Designing a minibinder against NrdH-redoxin

A methionine sits in a loop just ahead of the Cys-Pro-Tyr-Cys motif of bacterial NrdH-redoxin, the target of this 72-residue minibinder. Every structure and outcome described here is a computed prediction, and none was measured in a laboratory.

Target sequence: MYMQIKIYSTPMCPYCHMLKDYLKGKGIQFEDINVATDEAAAEEMVKKSGQMGVPVSIIAKDDSTEEVIVGFDKARLNQILGIN

Starting binder: GNQMSKKIQKIEKLMKKFFKKLAKEKKKKSMEEAHKEFQKILEENGLDDLDQEDQSYFYFLFALFYRRYVRQ

A model of the two together, with the target as the first chain:
Amino acid sequence: MYMQIKIYSTPMCPYCHMLKDYLKGKGIQFEDINVATDEAAAEEMVKKSGQMGVPVSIIAKDDSTEEVIVGFDKARLNQILGIN
Amino acid sequence: GNQMSKKIQKIEKLMKKFFKKLAKEKKKKSMEEAHKEFQKILEENGLDDLDQEDQSYFYFLFALFYRRYVRQ
């Protein structure tokens, strides 16, 4: 199963950095989307997550389902990404 | 919970005033410089201890205000 991971973040956000560092430390590839400079991406993040906050992880699976994770939720990331 | 708090509402008001002030200065501040200066304002007002939910809103709002500031 292939998963495509988008991380919506801002440059000064500590939890965004912690999330990205965690995924990098696990060897997990992701697209880092800076919503400070990309208004369309900020709008997409709010639409999909229902909130005006960072970080947001959107994990798209090859069966067309998406998981939306608000904040740095390590337990949920581990469950969805198979990090057990 | 730690829902949208009165704390984050107060911070948004301070942030609006802060960026209004910065917009009157001749030189633009970098995002890092603006954040450092605003952090001092939060500390002076006892508003610098944010839980994860408030931090989530704070950094999103800060990015939006900063983008508007540099583009205006």

The binder's second helix meets that methionine, target Met12, through Met31, Glu32 and His35. Its third helix supplies the rest of the starting interface, from Gln52 against target Tyr15 to Arg67 against target Val35 and Ala36. All mutations are in the binder, and each design is made from and compared with the best so far, the incumbent.

Q: What does E32Y+Q52M do to the starting binder?

A: It is predicted to impair binding severely. Glu32 lay against target Met12 and Gln52 against target Tyr15. Both replacements are more hydrophobic, but the mutant cannot be placed reliably on the target, so there are no new contacts to explain the loss.

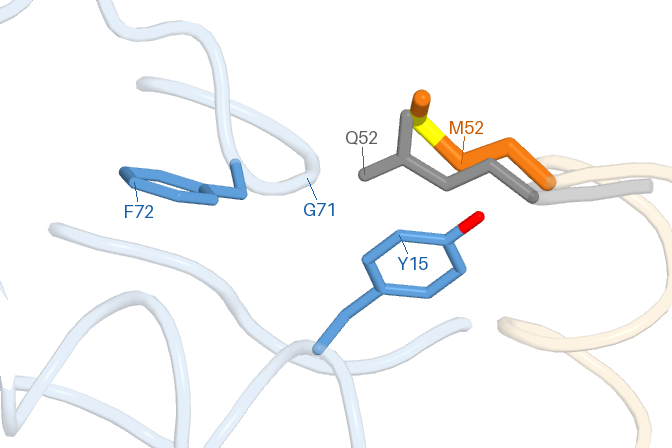
Q52M is shown with target Tyr15, Gly71 and Phe72, with the old side chain gray, the new one orange and target residues blue. Throughout, dashed lines are the polar contacts of just the one model drawn; the text follows the consensus of the predictions, so the two can differ.

Q: How does A63G, in the third helix, fare?

A: It is predicted to be deleterious. Ala63 rested on target Thr10 and Ala36, whereas glycine only grazes Ala36. Binder Tyr59 gains a backbone hydrogen bond to target Thr10, but in this background the lost methyl packing may count for more.

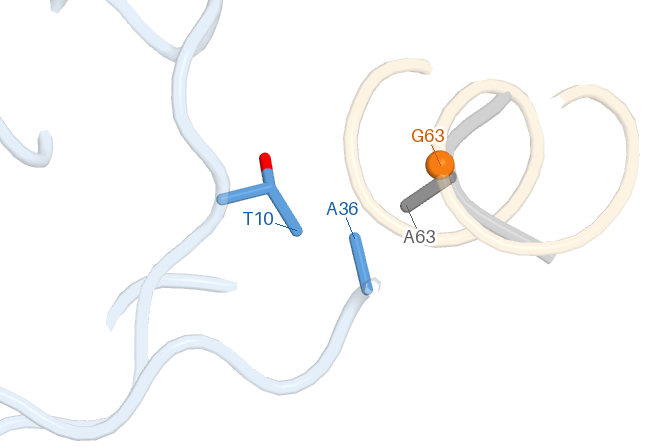
A63G is shown with target Thr10 and Ala36.

Q: What about E32K+A63N?

A: The pair is predicted to be strongly deleterious, and no dependable bound arrangement emerges. Lysine reverses the charge beside target Met12, while asparagine puts a larger, polar group where alanine met target Thr10 and Ala36. Either could be responsible.

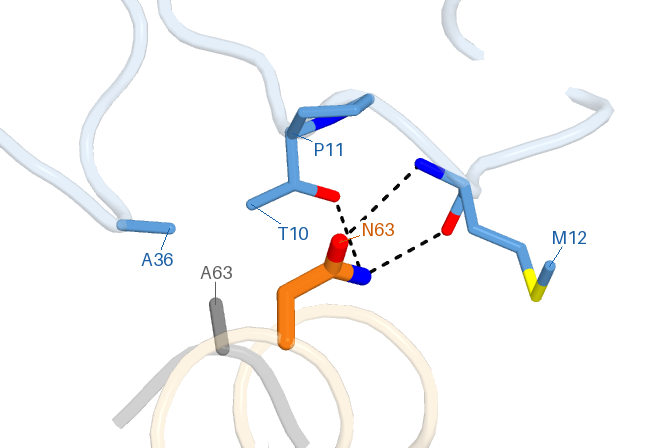
A63N appears beside target Thr10, Pro11, Met12 and Ala36.

Q: What follows from A63Q+L64F?

A: Predicted binding is greatly impaired. Both third-helix residues grow: Ala63, which sat against target Thr10 and Ala36, and Leu64, which only brushed target Met52. Crowding is plausible, although the modelled complex is too uncertain to show it.

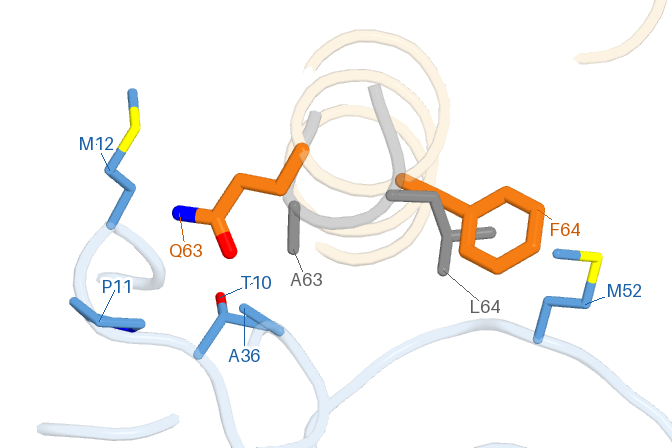
A63Q+L64F is drawn with target Thr10, Ala36 and Met52.

Q: How does M31I+Y59T compare with the incumbent?

A: It is predicted to impair binding. Met31 covered target Pro11 and Met12, but isoleucine merely skims target Ala36. Tyr59 lay across target Met12, Cys13 and Pro14, while the smaller threonine meets target Thr10, Cys13 and Val54. Both mutations withdraw from Met12, which may explain the result.

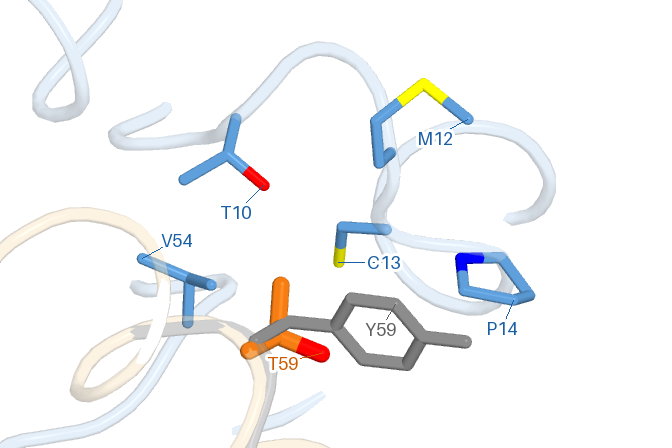
Y59T is shown among target Thr10, Met12, Cys13, Pro14 and Val54.

Q: What is the effect of M4L+M31E?

A: It is predicted to be beneficial and becomes the incumbent. Binder position 4, in a loop, has no persistent target contact before or after. Glu31 keeps methionine's contacts with target Pro11 and Met12, perhaps through its methylene groups. Binder Tyr59 gains the backbone hydrogen bond to target Thr10, while Ala63 leaves target Ala36 and Arg67 leaves target Glu39. These shifts do not clearly explain the gain.

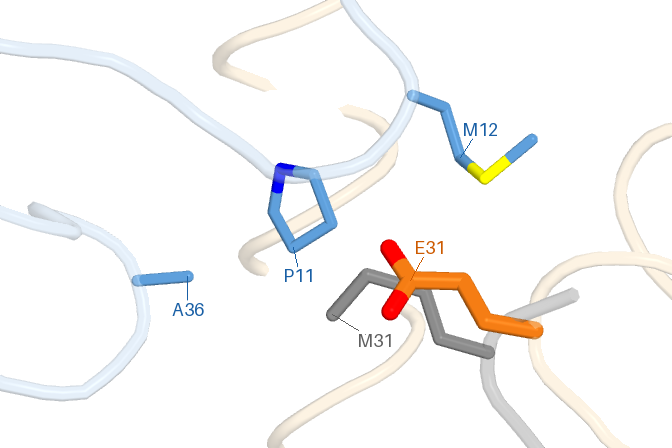
M31E appears with target Pro11, Met12 and Ala36.

Q: What happens with N2Q+A63L?

A: This design is predicted to be highly deleterious and has no reliable placement. Asn2, in the binder's opening loop, had no lasting contact, whereas Ala63 touched target Thr10. Leucine's bulk is therefore the likelier cause, though it is not tested alone.

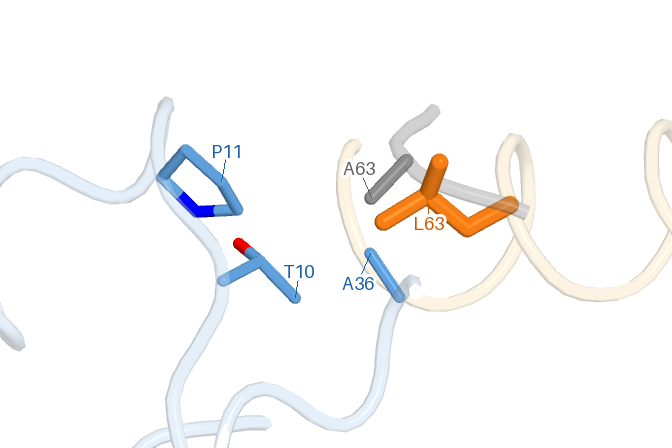
A63L is drawn beside target Thr10, Pro11 and Ala36.

Q: How does A63G fare on the incumbent carrying M4L+M31E?

A: Here it is predicted to improve binding, and it is kept. Glycine trades alanine's packing against target Thr10 for glancing contact with Thr10 and Ala36, and binder Arg67 settles onto target Ala36. Removing the methyl group may let the helix sit differently. The same mutation was unfavorable in the starting binder, so its effect depends on the surrounding sequence.

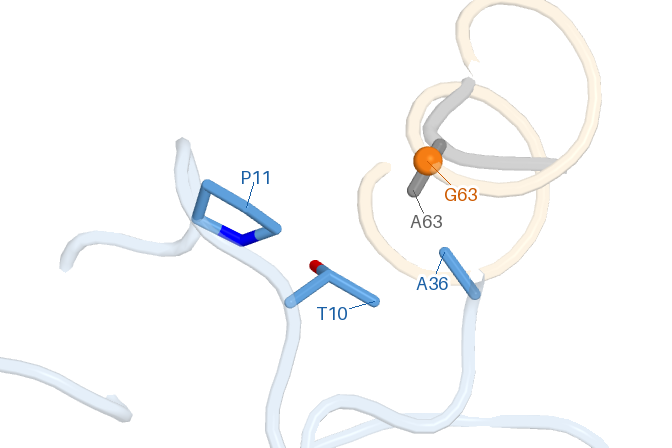
A63G is shown with target Thr10, Pro11 and Ala36.

Q: What does S56M+Y57Q do in the third helix?

A: The pair is predicted to be beneficial and is carried forward. Met56 gives up serine's hydrogen bonds to target Gln51 and the Val54 backbone, but keeps the main-chain bond with Val54. Its packing extends from target Gly53 to Val54, Val70 and Gly71, a nonpolar patch that plausibly suits a flexible, hydrophobic side chain. Gln57 largely releases target Met52, which binder Leu4 now contacts. Neither mutation can be credited alone.

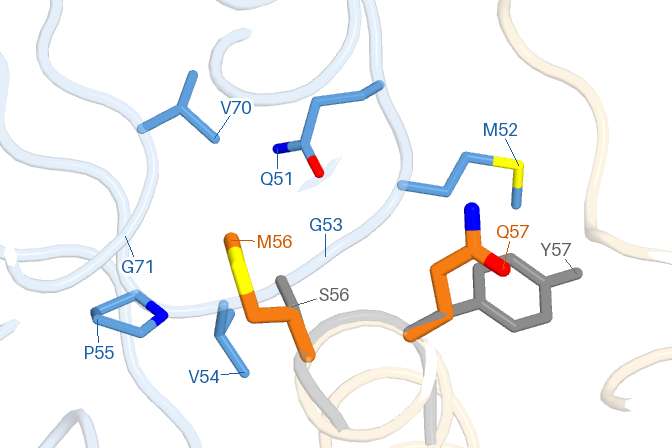
S56M+Y57Q appears among target Gln51, Met52, Gly53, Val54, Val70 and Gly71.

Q: What comes of G1S+L64V?

A: It is predicted to be neutral, so the incumbent stays. Gly1 hardly reached target Gly50 and Gln51, and serine forms a main-chain hydrogen bond with Gly50. The shorter Val64 loosens leucine's contact with target Ala36. The effects may be small or may cancel.

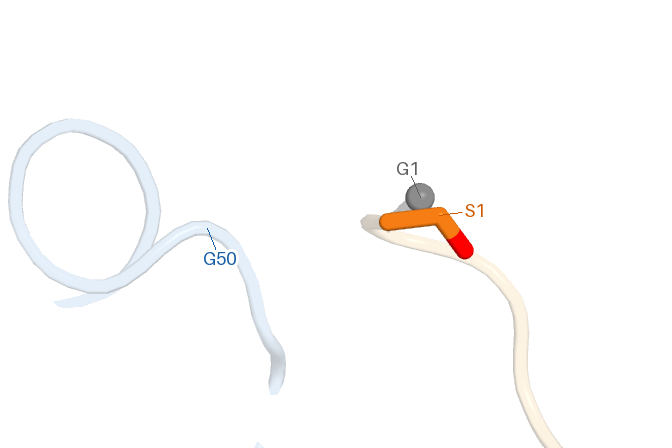
G1S is drawn with target Gly50.

Q: How does Q55L+G63E turn out?

A: A large impairment of binding is predicted. Leu55 retains glutamine's contact with target Tyr15. Glu63 presses on target Thr10, Pro11 and Ala36, while binder Glu31 loses target Pro11, Glu32 loses target Met12 and Tyr59 loses its hydrogen bond. The added side chain may wedge the binder away from this loop.

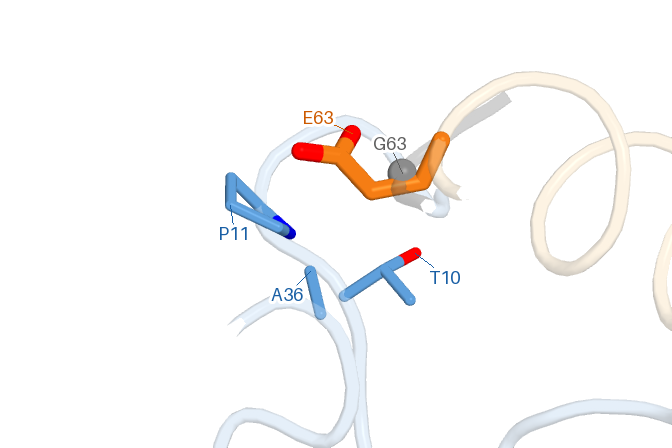
G63E is shown beside target Thr10, Pro11 and Ala36.

Q: What about Q55E+R67D?

A: The predicted effect is neutral, and neither mutation is kept. Position 55 still lies against target Tyr15, and position 67 against target Ala36 and Thr37. Both become acidic, which suggests that these contacts depend little on charge.

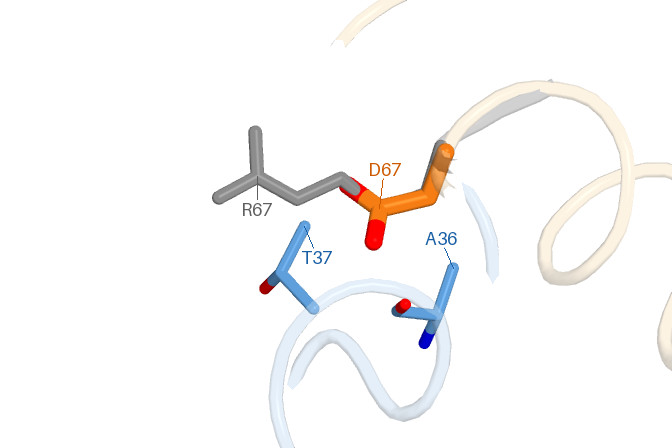
R67D appears with target Ala36 and Thr37.

Q: Where does F60L+R67S stand against the incumbent?

A: It is predicted to be neutral and is set aside. Leu60 loses phenylalanine's reach to target Val35 and Ala42 but holds target Met45, Met52, Gly53 and Val54, so a smaller hydrophobic residue may suffice. Ser67 gives up target Thr37 and hydrogen-bonds to the target Ala36 backbone, possibly compensating.

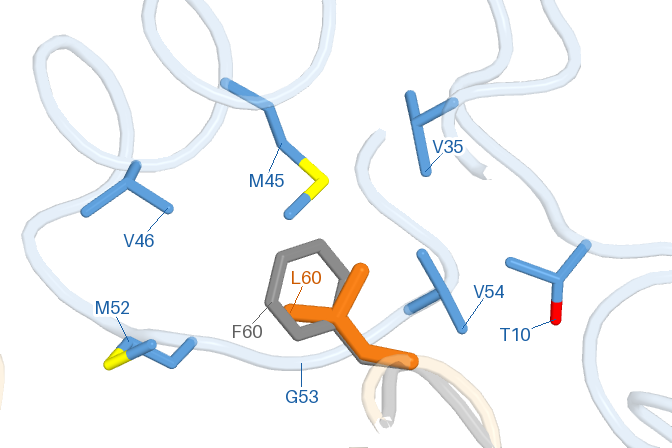
F60L is drawn among target Val35, Met45, Met52, Gly53 and Val54.

Q: What is the result of M56N+G63A?

A: Binding is predicted to be impaired. The shorter, polar Asn56 keeps the main-chain bond with target Val54 but no longer reaches target Val70 and Gly71. Ala63 regains target Thr10, while binder Phe62 loses target Met12, and binder Leu64 and Arg67 lose target Ala36. Both mutations may contribute.

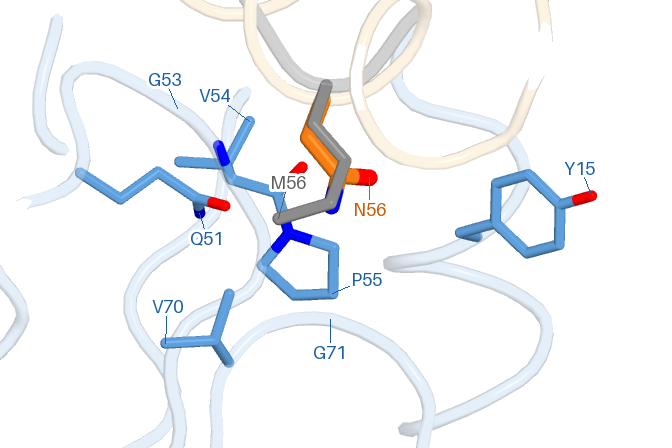
M56N is shown with target Gly53, Val54, Val70 and Gly71.

Q: How does E32N+G63M fare?

A: It is predicted to be severely deleterious. Asn32 retains only a trace of glutamate's contact with target Met12. Met63 reaches target Thr10, Val35 and Ala36, but binder Leu4 loses target Met52, Glu31 loses target Pro11 and Tyr59 loses its bond to target Thr10. Bulk at position 63 again seems to displace other contacts, despite new hydrogen bonds from binder Gln52 and Arg67.

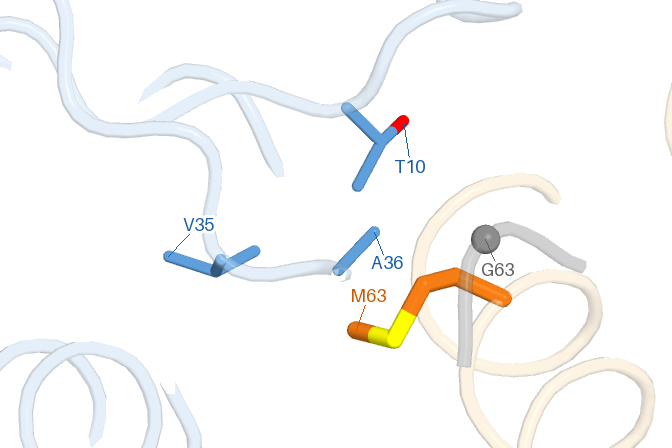
G63M appears beside target Thr10, Val35 and Ala36.

Q: What does Q55E+L64R do?

A: Predicted binding is essentially unchanged, and the incumbent stands. Glu55 stays on target Tyr15. Arg64 keeps leucine's contact with target Ala36 and adds a salt bridge to target Glu39. Surface ion pairs often gain little because water competes for both partners, which may apply here.

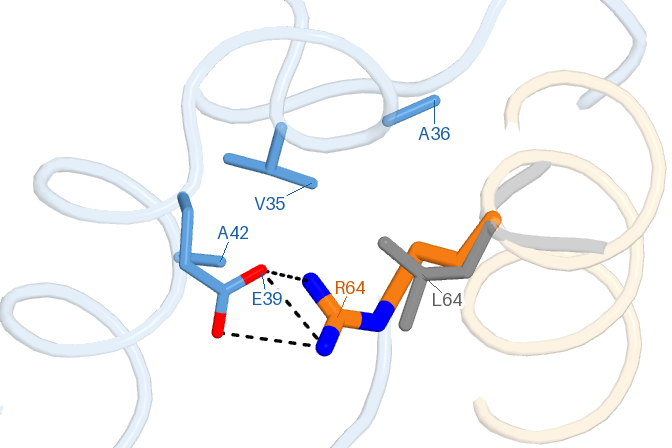
L64R is drawn with target Val35, Ala36, Glu39 and Ala42.

Q: What happens with G63A+L64K?

A: The pair is predicted to be deleterious. Ala63 meets target Thr10 more fully than glycine, and Lys64 nearly loses target Ala36. Binder Leu4 and Phe62 part from target Met52 and Met12, respectively. Since designs with valine or arginine at position 64 are neutral, alanine is the likelier cause.

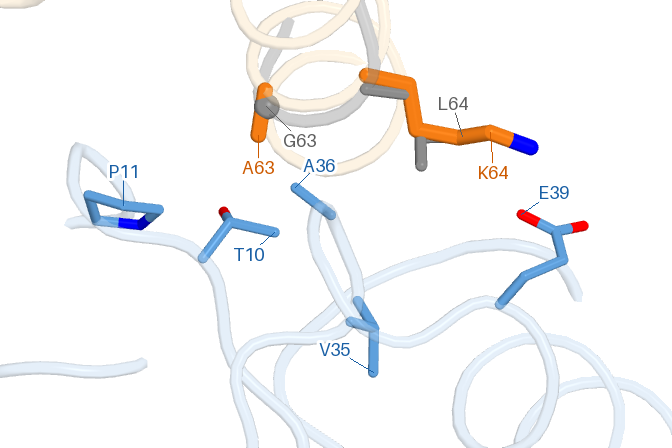
G63A+L64K is shown with target Thr10, Ala36 and Glu39.

Q: What is the effect of L64V+R67A?

A: It is predicted to be neutral and is not adopted. Val64 has less contact with target Ala36 than leucine did, Ala67 keeps target Ala36 but drops Thr37, and binder Phe60 loses target Gly53. Long side chains seem dispensable at this end of the helix.

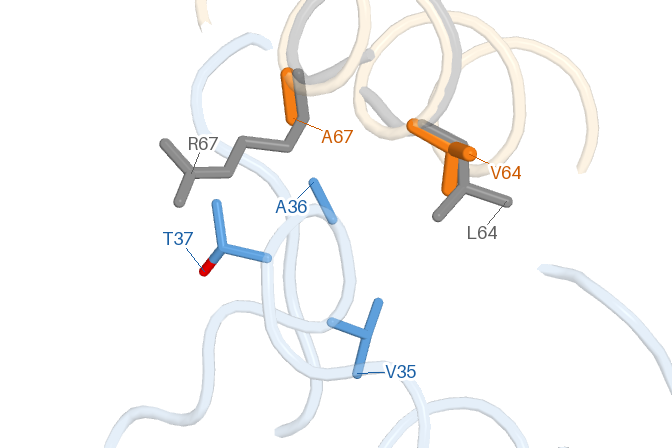
L64V+R67A appears with target Val35, Ala36 and Thr37.

The best design overall carries M4L+M31E+S56M+Y57Q+A63G. It is predicted to bind far better than the starting binder, and its interface is modelled with confidence.

Final binder: GNQLSKKIQKIEKLMKKFFKKLAKEKKKKSEEEAHKEFQKILEENGLDDLDQEDQMQFYFLFGLFYRRYVRQ

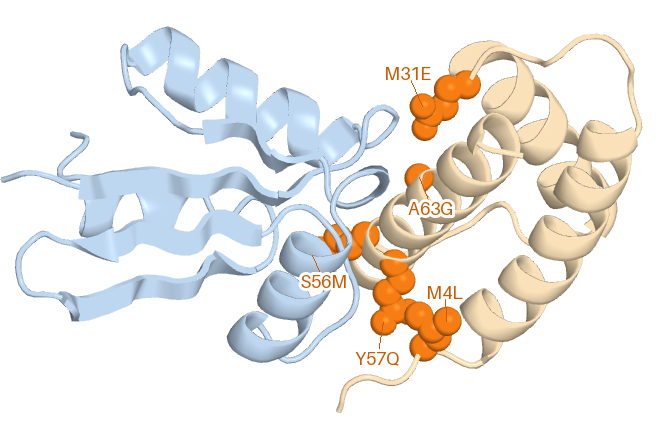
The whole final complex is shown with the target pale blue, the binder pale orange and the side chains that differ from the start as orange spheres.

The predictions favor a binder that covers the loop around target Met12 and the neighboring nonpolar surface. Binder Glu31, Glu32, His35 and Phe62 gather around Met12, while the aromatic Tyr59 spans target Met12 to Pro14 and makes a backbone hydrogen bond to target Thr10. Designs that lose several of these contacts fare worse.

At binder position 56, the favored residue is a long, hydrophobic methionine that reaches target Val70 and Gly71 while its backbone pairs with target Val54. Position 60 suits a hydrophobic side chain against target Met45, Met52 and Val54, either phenylalanine or, alongside R67S, leucine. Binder Gln52 and Gln55 cover target Tyr15. Positions 55, 64 and 67 accept varied side chains, with no predicted gain from new charges.

Above all, the predictions favor a tiny residue at binder position 63, facing target Thr10 and Ala36: alanine in the starting sequence, and glycine once M4L+M31E is present. Anything larger is best avoided. Every design with asparagine, glutamine, leucine, glutamate or methionine there is predicted to bind far worse, although each also carries a second mutation.